# Mutating a minibinder against an Acinetobacter DUF6527 family protein

The target is a DUF6527 family protein from Acinetobacter.

Target sequence: MKVQDFDGWYEHKCPGCNELHFIAVDEPFENGQQWTFNRDVNKPTFSPSINIVGKCHYFIKDGFIQYCSDSKHELAGQTIELPDMG

Starting binder sequence: NSIEIILNVDNLIIIVIIYEENGEIVVEIYVEEDGKELRRVSYNEFLEILRKRKGLTPEQRKQIKKLLEIIMRAMGWLNPFLGDIFDFEIRIV

A model of the two together, with the target as the first chain:
């Protein structure tokens, strides 16, 4: 699976940051941010984009991570397949 | 002038220390598992520990999520805007 549930948040590996990120799906973050999820842990799609301020900005669609050009790492502007959580 | 947050989850003790040094916010995360020596971990190491931990109750997961949000706020990662609903162009002149 490419994403894993954590009590209404979903986490995934980010190759660009080389770390895990959380996406608030069933439970919003305290700032009210919340995403929609297609419920496919093998080909996840989240909407809208995920923006971790000053760090990473991307879309996840059909199991691929599409980095926006303003991401702060070497994969900025590239699209790659999400790795499995292991 | 530091904040210390301690969360006990069964045999897992989590300590988060947040302070300001030279105008920057510093977040330190320490973990003690199964009575072993308290050790400092990176944010990603901390998330891996949580992801692999079995038997967390819903209430424990809720408490962990509150702690994670405190860390994310301290690191400046939380965006006050709702994703792509508001498309912003930031221009530095």
């Amino acid at each position: 699976m490419k994403v894993q549930d954590f009590d209404g948040w979903y986490e995934h590996k980010c190759p660009g940051c080389n770390e895990l990120h959380f996406i608030a799906v069933d439970e919003p973050f305290e700032n009210g941010q919340q995403w929609t999820f297609n419920r496919d842990v093998n080909k996840p799609t989240f909407s809208p984009s995920i923006n971790i301020v000053g760090k990473c900005h991307y879309f996840i669609k059909d199991g691929f991570i599409q980095y926006c050009s303003d991401s702060k790492h070497e994969l900025a502007g590239q699209t790659i397949e999400l790795p499995d959580m292991g | 002038n530091s904040i210390e947050i301690i969360l006990n989850v069964d045999n897992l003790i989590i300590i988060v220390i947040i302070y300001e040094e030279n105008g920057e916010i510093v977040v330190e995360i320490y973990v003690e598992e199964d009575g072993k020596e308290l050790r400092r971990v990176s944010y990603n190491e901390f998330l891996e520990i949580l992801r692999k931990r079995k038997g967390l109750t819903p209430e424990q997961r809720k408490q962990i999520k509150k702690l994670l949000e405190i860390i994310m706020r301290a690191m400046g990662w939380l965006n006050p805007f709702l994703g792509d609903i508001f498309d912003f162009e930031i221009r530095i002149v």

All structures and outcomes here are computed predictions, and none reflects a measured affinity.

## Round 1: L to E at position 47, R to Q at position 61

Compared with the starting binder, our first reference, these mutations decrease predicted affinity. In the reference, binder L47 rests against target L20 and F22, and binder R61 lies along target F6 and D7. The mutant cannot be placed reliably on the target. A charge in a hydrophobic patch is a plausible cause, though the two changes cannot be separated. The reference stays.

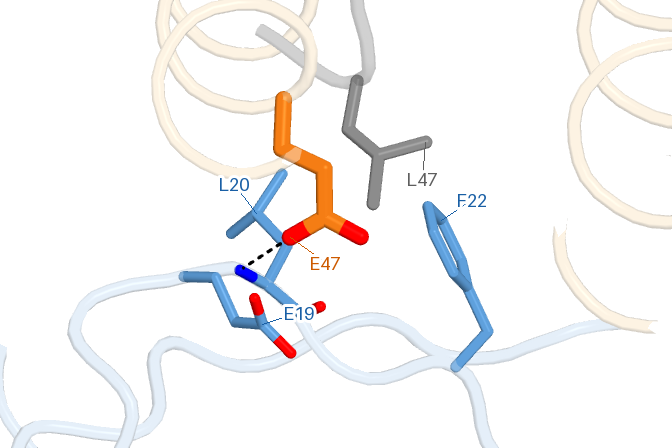
L to E at position 47 near target E19, L20 and F22, with the old side chain gray, the new one orange and target residues blue. The close-ups each come from a single predicted structure, whose polar contacts are dashed; the text goes by what most predictions agree on, which may be fewer bonds.

## Round 2: M to R at position 75, N to D at position 79

The predicted effect is positive. At the end of the binder's second helix, M75 has no lasting contact, whereas R75 forms a salt bridge with target E19. In the following loop, D79 gives up a backbone hydrogen bond to target N31 and contact with target V53. The new charge pair may outweigh those losses, but neither mutation is tested alone. Both enter the reference.

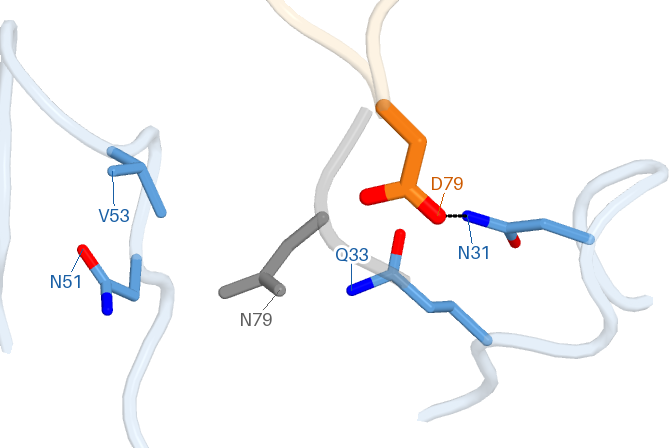
N to D at position 79, with target N31, Q33, N51 and V53.

## Round 3: E to Q at position 69

Predicted affinity increases. Binder E69, in the second helix, lies against target W9, F29 and E30 and hydrogen-bonds to the E30 backbone, but it brings two negative charges together. Q69 preserves those interactions with a neutral amide of similar size, so relief of repulsion is the likely benefit. Q69 is carried forward.

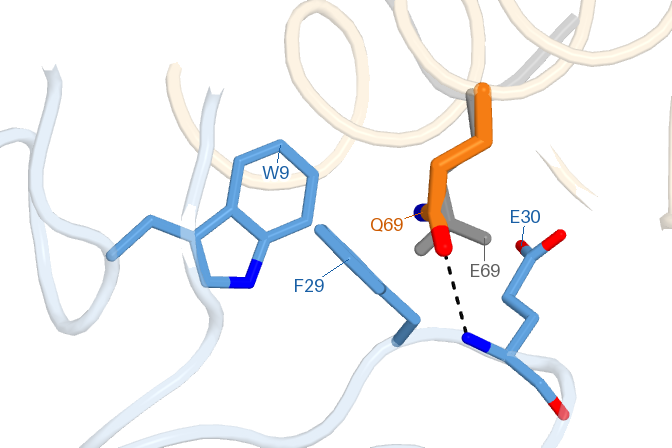
E to Q at position 69, with target W9, F29 and E30.

## Round 4: K to E at position 65

This charge reversal sharply decreases predicted affinity. Binder K65, also in the second helix, forms salt bridges with target D7 and E27, hydrogen-bonds to the D7 backbone and leans on target W9. With E65, no dependable binding arrangement emerges, probably because attraction to this acidic patch becomes repulsion. K65 remains.

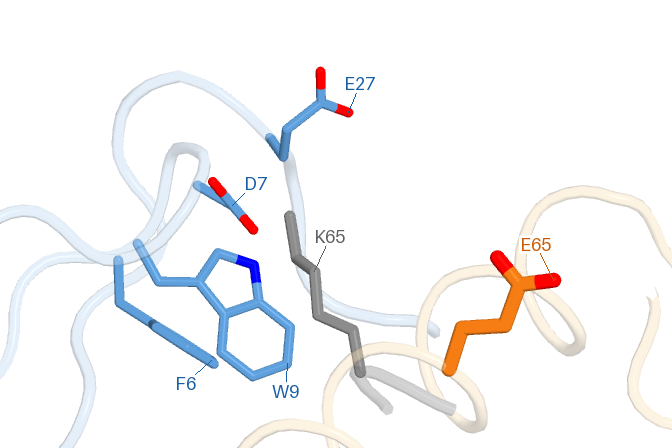
K to E at position 65, with target F6, D7, W9 and E27.

## Round 5: G to Q at position 76

Here the predicted effect is negative. Either residue in this binder loop only grazes target I52 and K55, although binder F81 loses contact with target N31. The contacts explain little; the loop may need a backbone shape that comes more easily to glycine. The reference keeps G76.

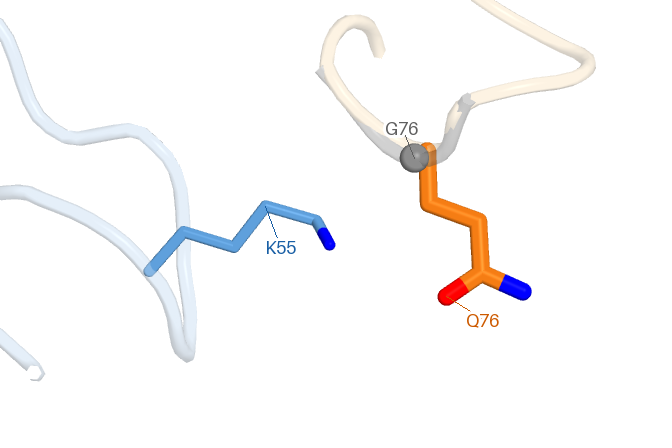
G to Q at position 76, with target K55.

## Round 6: R to E at position 73

Predicted affinity is essentially unchanged. Binder R73, in the second helix, makes a salt bridge with target E30, while E73 makes no persistent contact. The bridge therefore seems to contribute little, as is common when water can readily solvate both partners. The reference is unchanged.

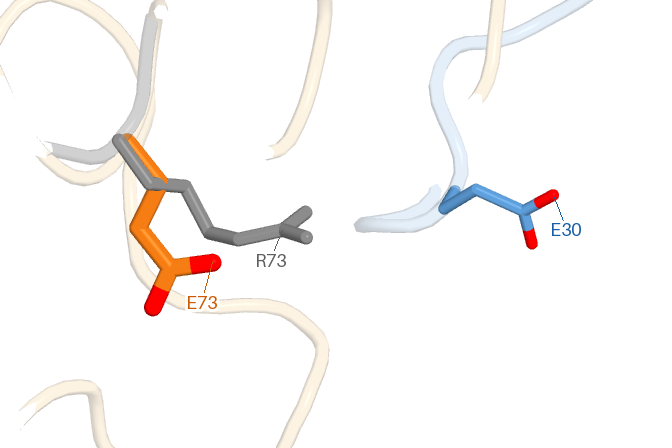
R to E at position 73, with target E30.

## Round 7: L to F at position 50, R to M at position 51

Together, these mutations in the first helix lower predicted affinity. Binder L50 sits against target F6, which the bulkier F50 only brushes. Binder M51 touches target Q4, F6 and E11 but cannot replace the salt bridge from R51 to E11. Binder L68 also loses contact with F6. Poorer fit, the lost charge or both could be responsible, and neither mutation is kept.

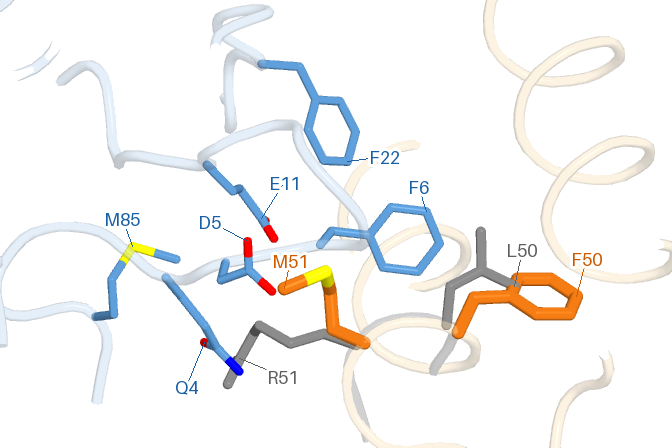
L to F at position 50 and R to M at position 51, with target Q4, D5, F6, E11, F22 and M85.

## Round 8: Q to S at position 69

The shorter side chain has a negative predicted effect. Binder S69 still touches target E30, but loses the hydrogen bond to its backbone and no longer reaches target W9 or F29. Contacts around target F6 and E11 also shift. Polarity without enough length appears insufficient here, so Q69 stays.

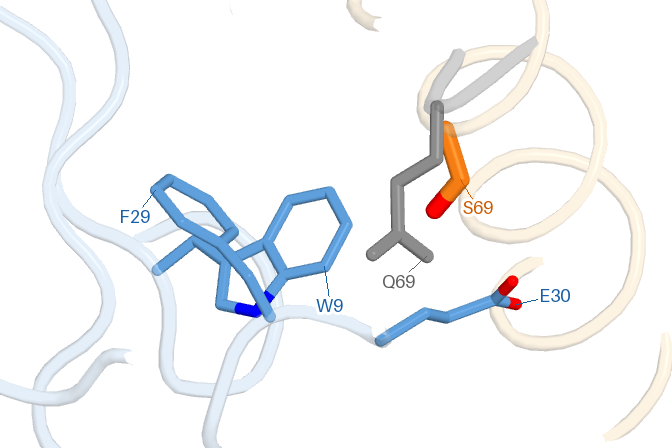
Q to S at position 69, with target W9, F29 and E30.

## Round 9: L to V at position 47

With this mutation, predicted affinity rises. Binder V47, in the first helix, contacts target L20 and F22 just as leucine does, and binder R51 now reaches target F6. A smaller hydrophobic side chain may let the helix settle more comfortably against the target. V47 joins the reference.

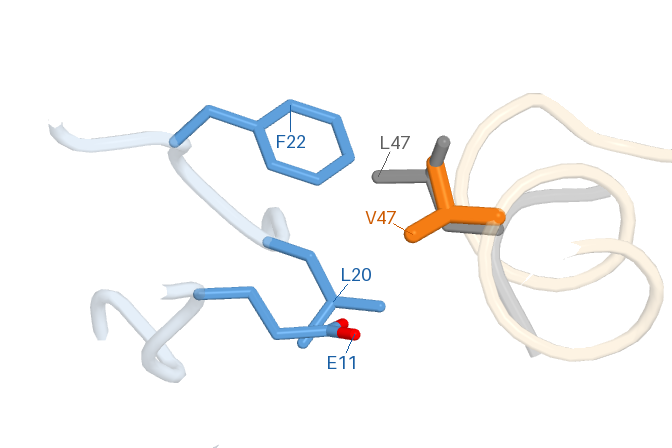
L to V at position 47, with target E11, L20 and F22.

## Round 10: K to F at position 65, K to N at position 66

The predicted effect is strongly negative. Binder F65 lies against target F6, D7, W9 and E27, but lacks the lysine's salt bridges and hydrogen bond. At binder position 66, only a glancing contact with target E30 is lost. Binder R61 gains a salt bridge to E27, evidently without compensating. Together with round 4, this suggests that position 65 needs its positive charge. Both lysines stay.

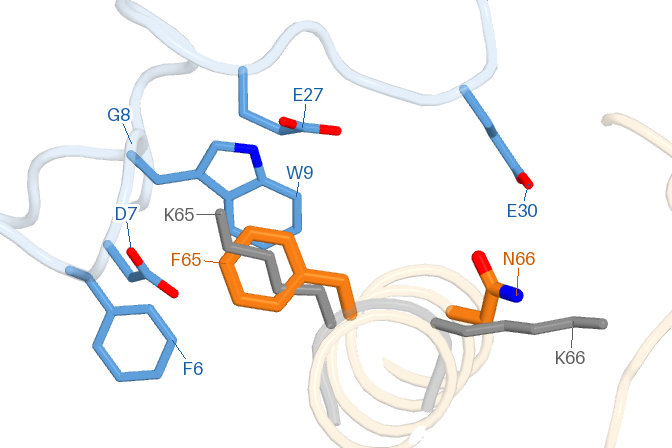
K to F at position 65 and K to N at position 66, with target F6, D7, G8, W9, E27 and E30.

## Round 11: I to V at position 70

The predicted effect is neutral. Although this position is in the binder's second helix, neither residue engages the target, and trimming one methyl group appears to be tolerated. The reference retains I70.

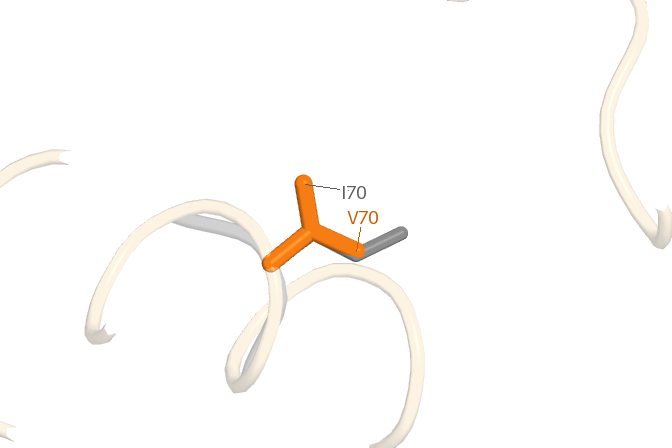
I to V at position 70, with no target residue close enough to be drawn.

## Round 12: I to K at position 15, Q to E at position 69, R to M at position 75

Predicted affinity decreases with this combination. Binder position 15, in a strand, is out of contact before and after. Binder E69 brings back the like charge beside target E30, and binder M75 loses the salt bridge to target E19. The result agrees with rounds 2 and 3, though a lysine at position 15 might also unsettle the fold. None is carried forward.

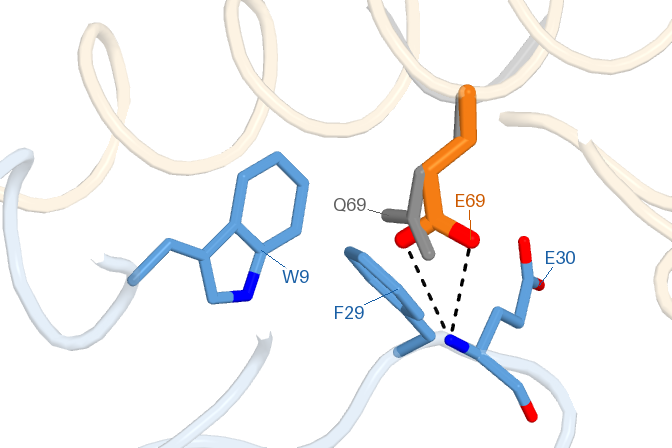
Q to E at position 69, with target W9, F29 and E30.

## Round 13: S to R at position 2, Y to L at position 43, R to L at position 75

These mutations produce a large decrease in predicted affinity. Binder position 2 stays clear of the target. In the first helix, L43 loses the tyrosine's light contact with target E19, L20 and F22. Binder L75 gains a backbone hydrogen bond to target K55 but forfeits the salt bridge to E19. Weakening the contacts around E19 from both helices may explain the size of the drop. The reference stands.

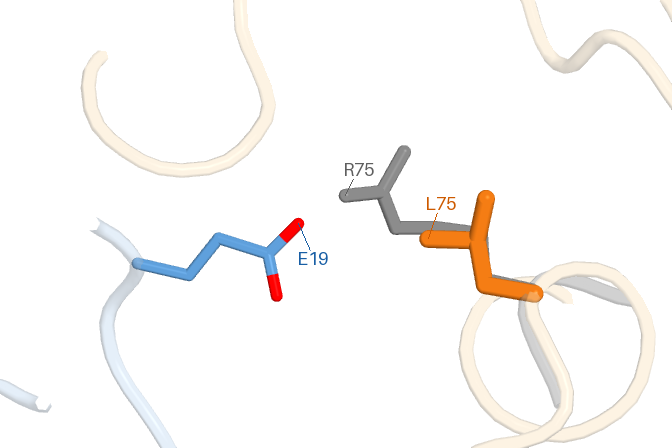
R to L at position 75, with target E19.

## Round 14: N to K at position 1, Y to W at position 43, Q to K at position 63

This set has a positive predicted effect. Where binder Y43 only skims the surface, the larger W43 presses against target E19 and F22 and hydrogen-bonds to the backbone of target L20. Neither new lysine contacts the target. The tryptophan offers the most visible explanation, but it is not isolated, and added positive charge could help near an acidic surface. All three enter the reference.

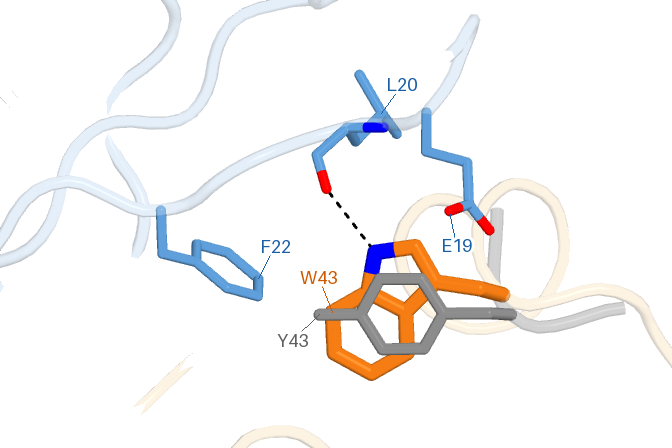
Y to W at position 43, with target E19, L20 and F22.

## Round 15: Q to M at position 69, R to H at position 73, L to R at position 78

Predicted affinity falls. Binder M69 still meets target W9 and F29 but cannot hydrogen-bond to the backbone of target E30. Binder H73 loses the salt bridge to E30, and in the loop, R78 trades the leucine's contact with F29 for one with target V53. Since round 6 suggests that bridge is dispensable, positions 69 and 78 are the likelier causes. The mutations are dropped.

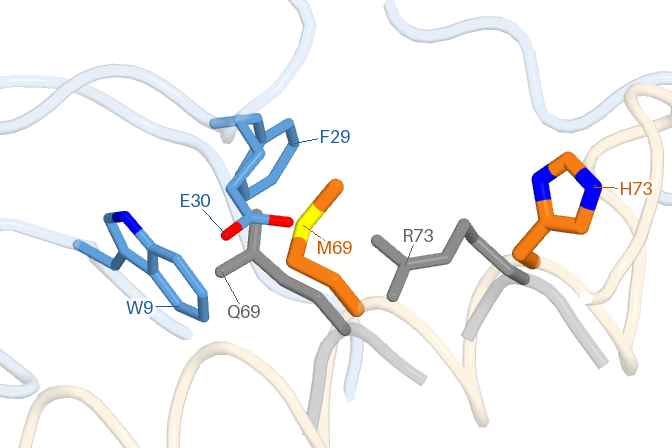
Q to M at position 69 and R to H at position 73, with target W9, F29 and E30.

## Round 16: L to V at position 50, Q to M at position 69, R to L at position 75

The combined predicted effect is negative. Binder V50 keeps its contact with target F6. Binder M69 touches target W9, F29 and E30 without the hydrogen bond, and binder L75 has no partner in place of target E19. Binder R73 also loses its bridge to E30. The missing polar interactions probably matter, although their shares are unknown. The reference carries on unchanged.

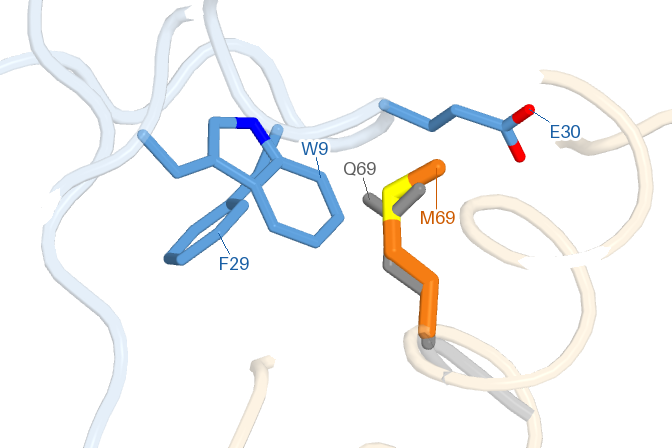
Q to M at position 69, with target W9, F29 and E30.

## Round 17: F to S at position 81

Predicted affinity holds about level. In the current reference, binder F81 sits in a loop without consistent target contact, and S81 makes none either. The ring seems to add little to the interface. The mutation is not adopted.

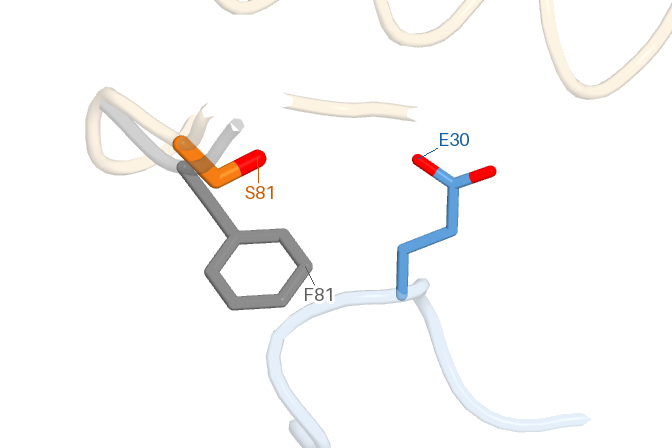
F to S at position 81, with target E30.

## Round 18: W to V at position 77

There is no appreciable change in predicted affinity. Binder W77 spreads from its loop across target E19, H21, I52 and K55, while V77 reaches only I52. Binder R75 gains a backbone hydrogen bond to K55. Either this compensates or the tryptophan contributes less than its footprint suggests. W77 remains.

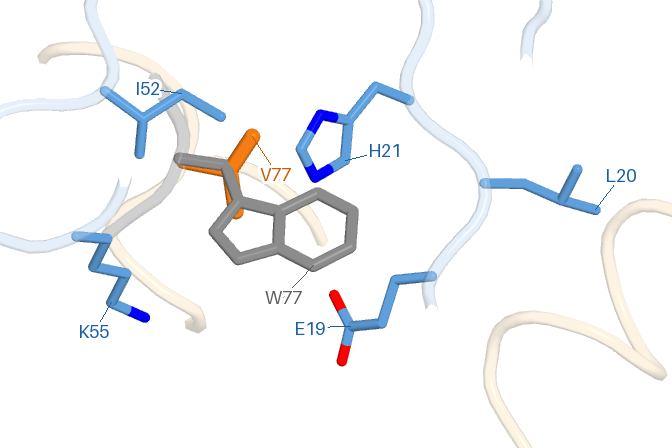
W to V at position 77, with target E19, L20, H21, I52 and K55.

## Round 19: V to F at position 47

Predicted affinity drops steeply. Binder F47 still touches target L20 and F22, but binder R51 loses its close packing with target F6 and E11, and binder M72 parts from F22. The ring probably wedges the surfaces apart, consistent with valine outperforming leucine here. V47 stays.

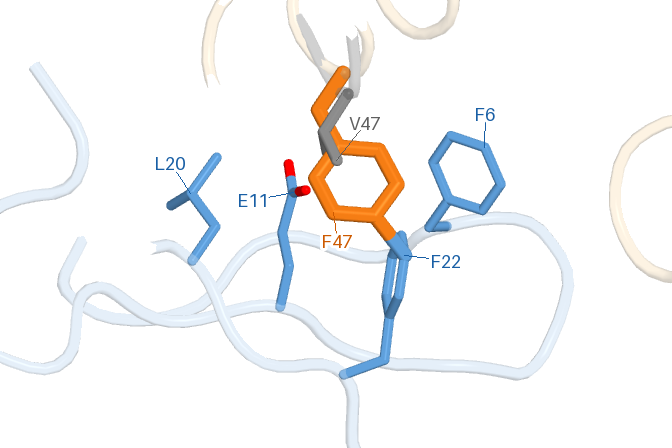
V to F at position 47, with target F6, E11, L20 and F22.

## The final design

The best design overall is the reference from round 14, with far higher predicted affinity than the start and a confidently modelled interface. It carries the mutations from rounds 2, 3, 9 and 14.

Final binder sequence: KSIEIILNVDNLIIIVIIYEENGEIVVEIYVEEDGKELRRVSWNEFVEILRKRKGLTPEQRKKIKKLLQIIMRARGWLDPFLGDIFDFEIRIV

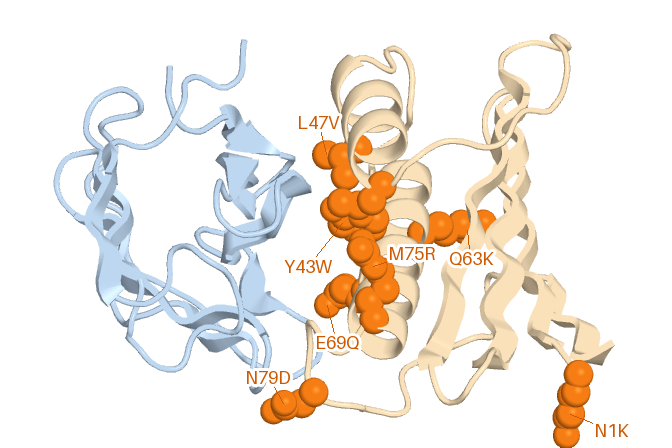
The final complex, with the target pale blue, the binder pale orange and side chains that differ from the start as orange spheres.

## What this target wants from a binder

The predictions favor two helices covering the target's hydrophobic F6, W9, L20, F22 and F29, with polar groups matched to the surrounding acids. Binder V47, L50, L68 and M72 supply the nonpolar contact. Position 47 does best small and hydrophobic, while position 43 accommodates a tryptophan that, like binder N44, hydrogen-bonds to the target backbone.

Among the charges, the evidence is strongest for binder K65, facing target D7 and E27. Binder R75 opposite target E19 and R51 opposite target E11 also appear favored, though only from combined mutations. Position 69 prefers glutamine, which is uncharged, long enough to reach target W9 and F29, and able to hydrogen-bond to the backbone of target E30.

The predictions argue against bulk at binder position 47, losing the positive charge at 65, an acidic or short residue at 69, and glutamine in place of G76. Positions 70, 73, 77 and 81 tolerate the single mutations tried, so even a salt bridge or a broad aromatic contact need not add predicted affinity.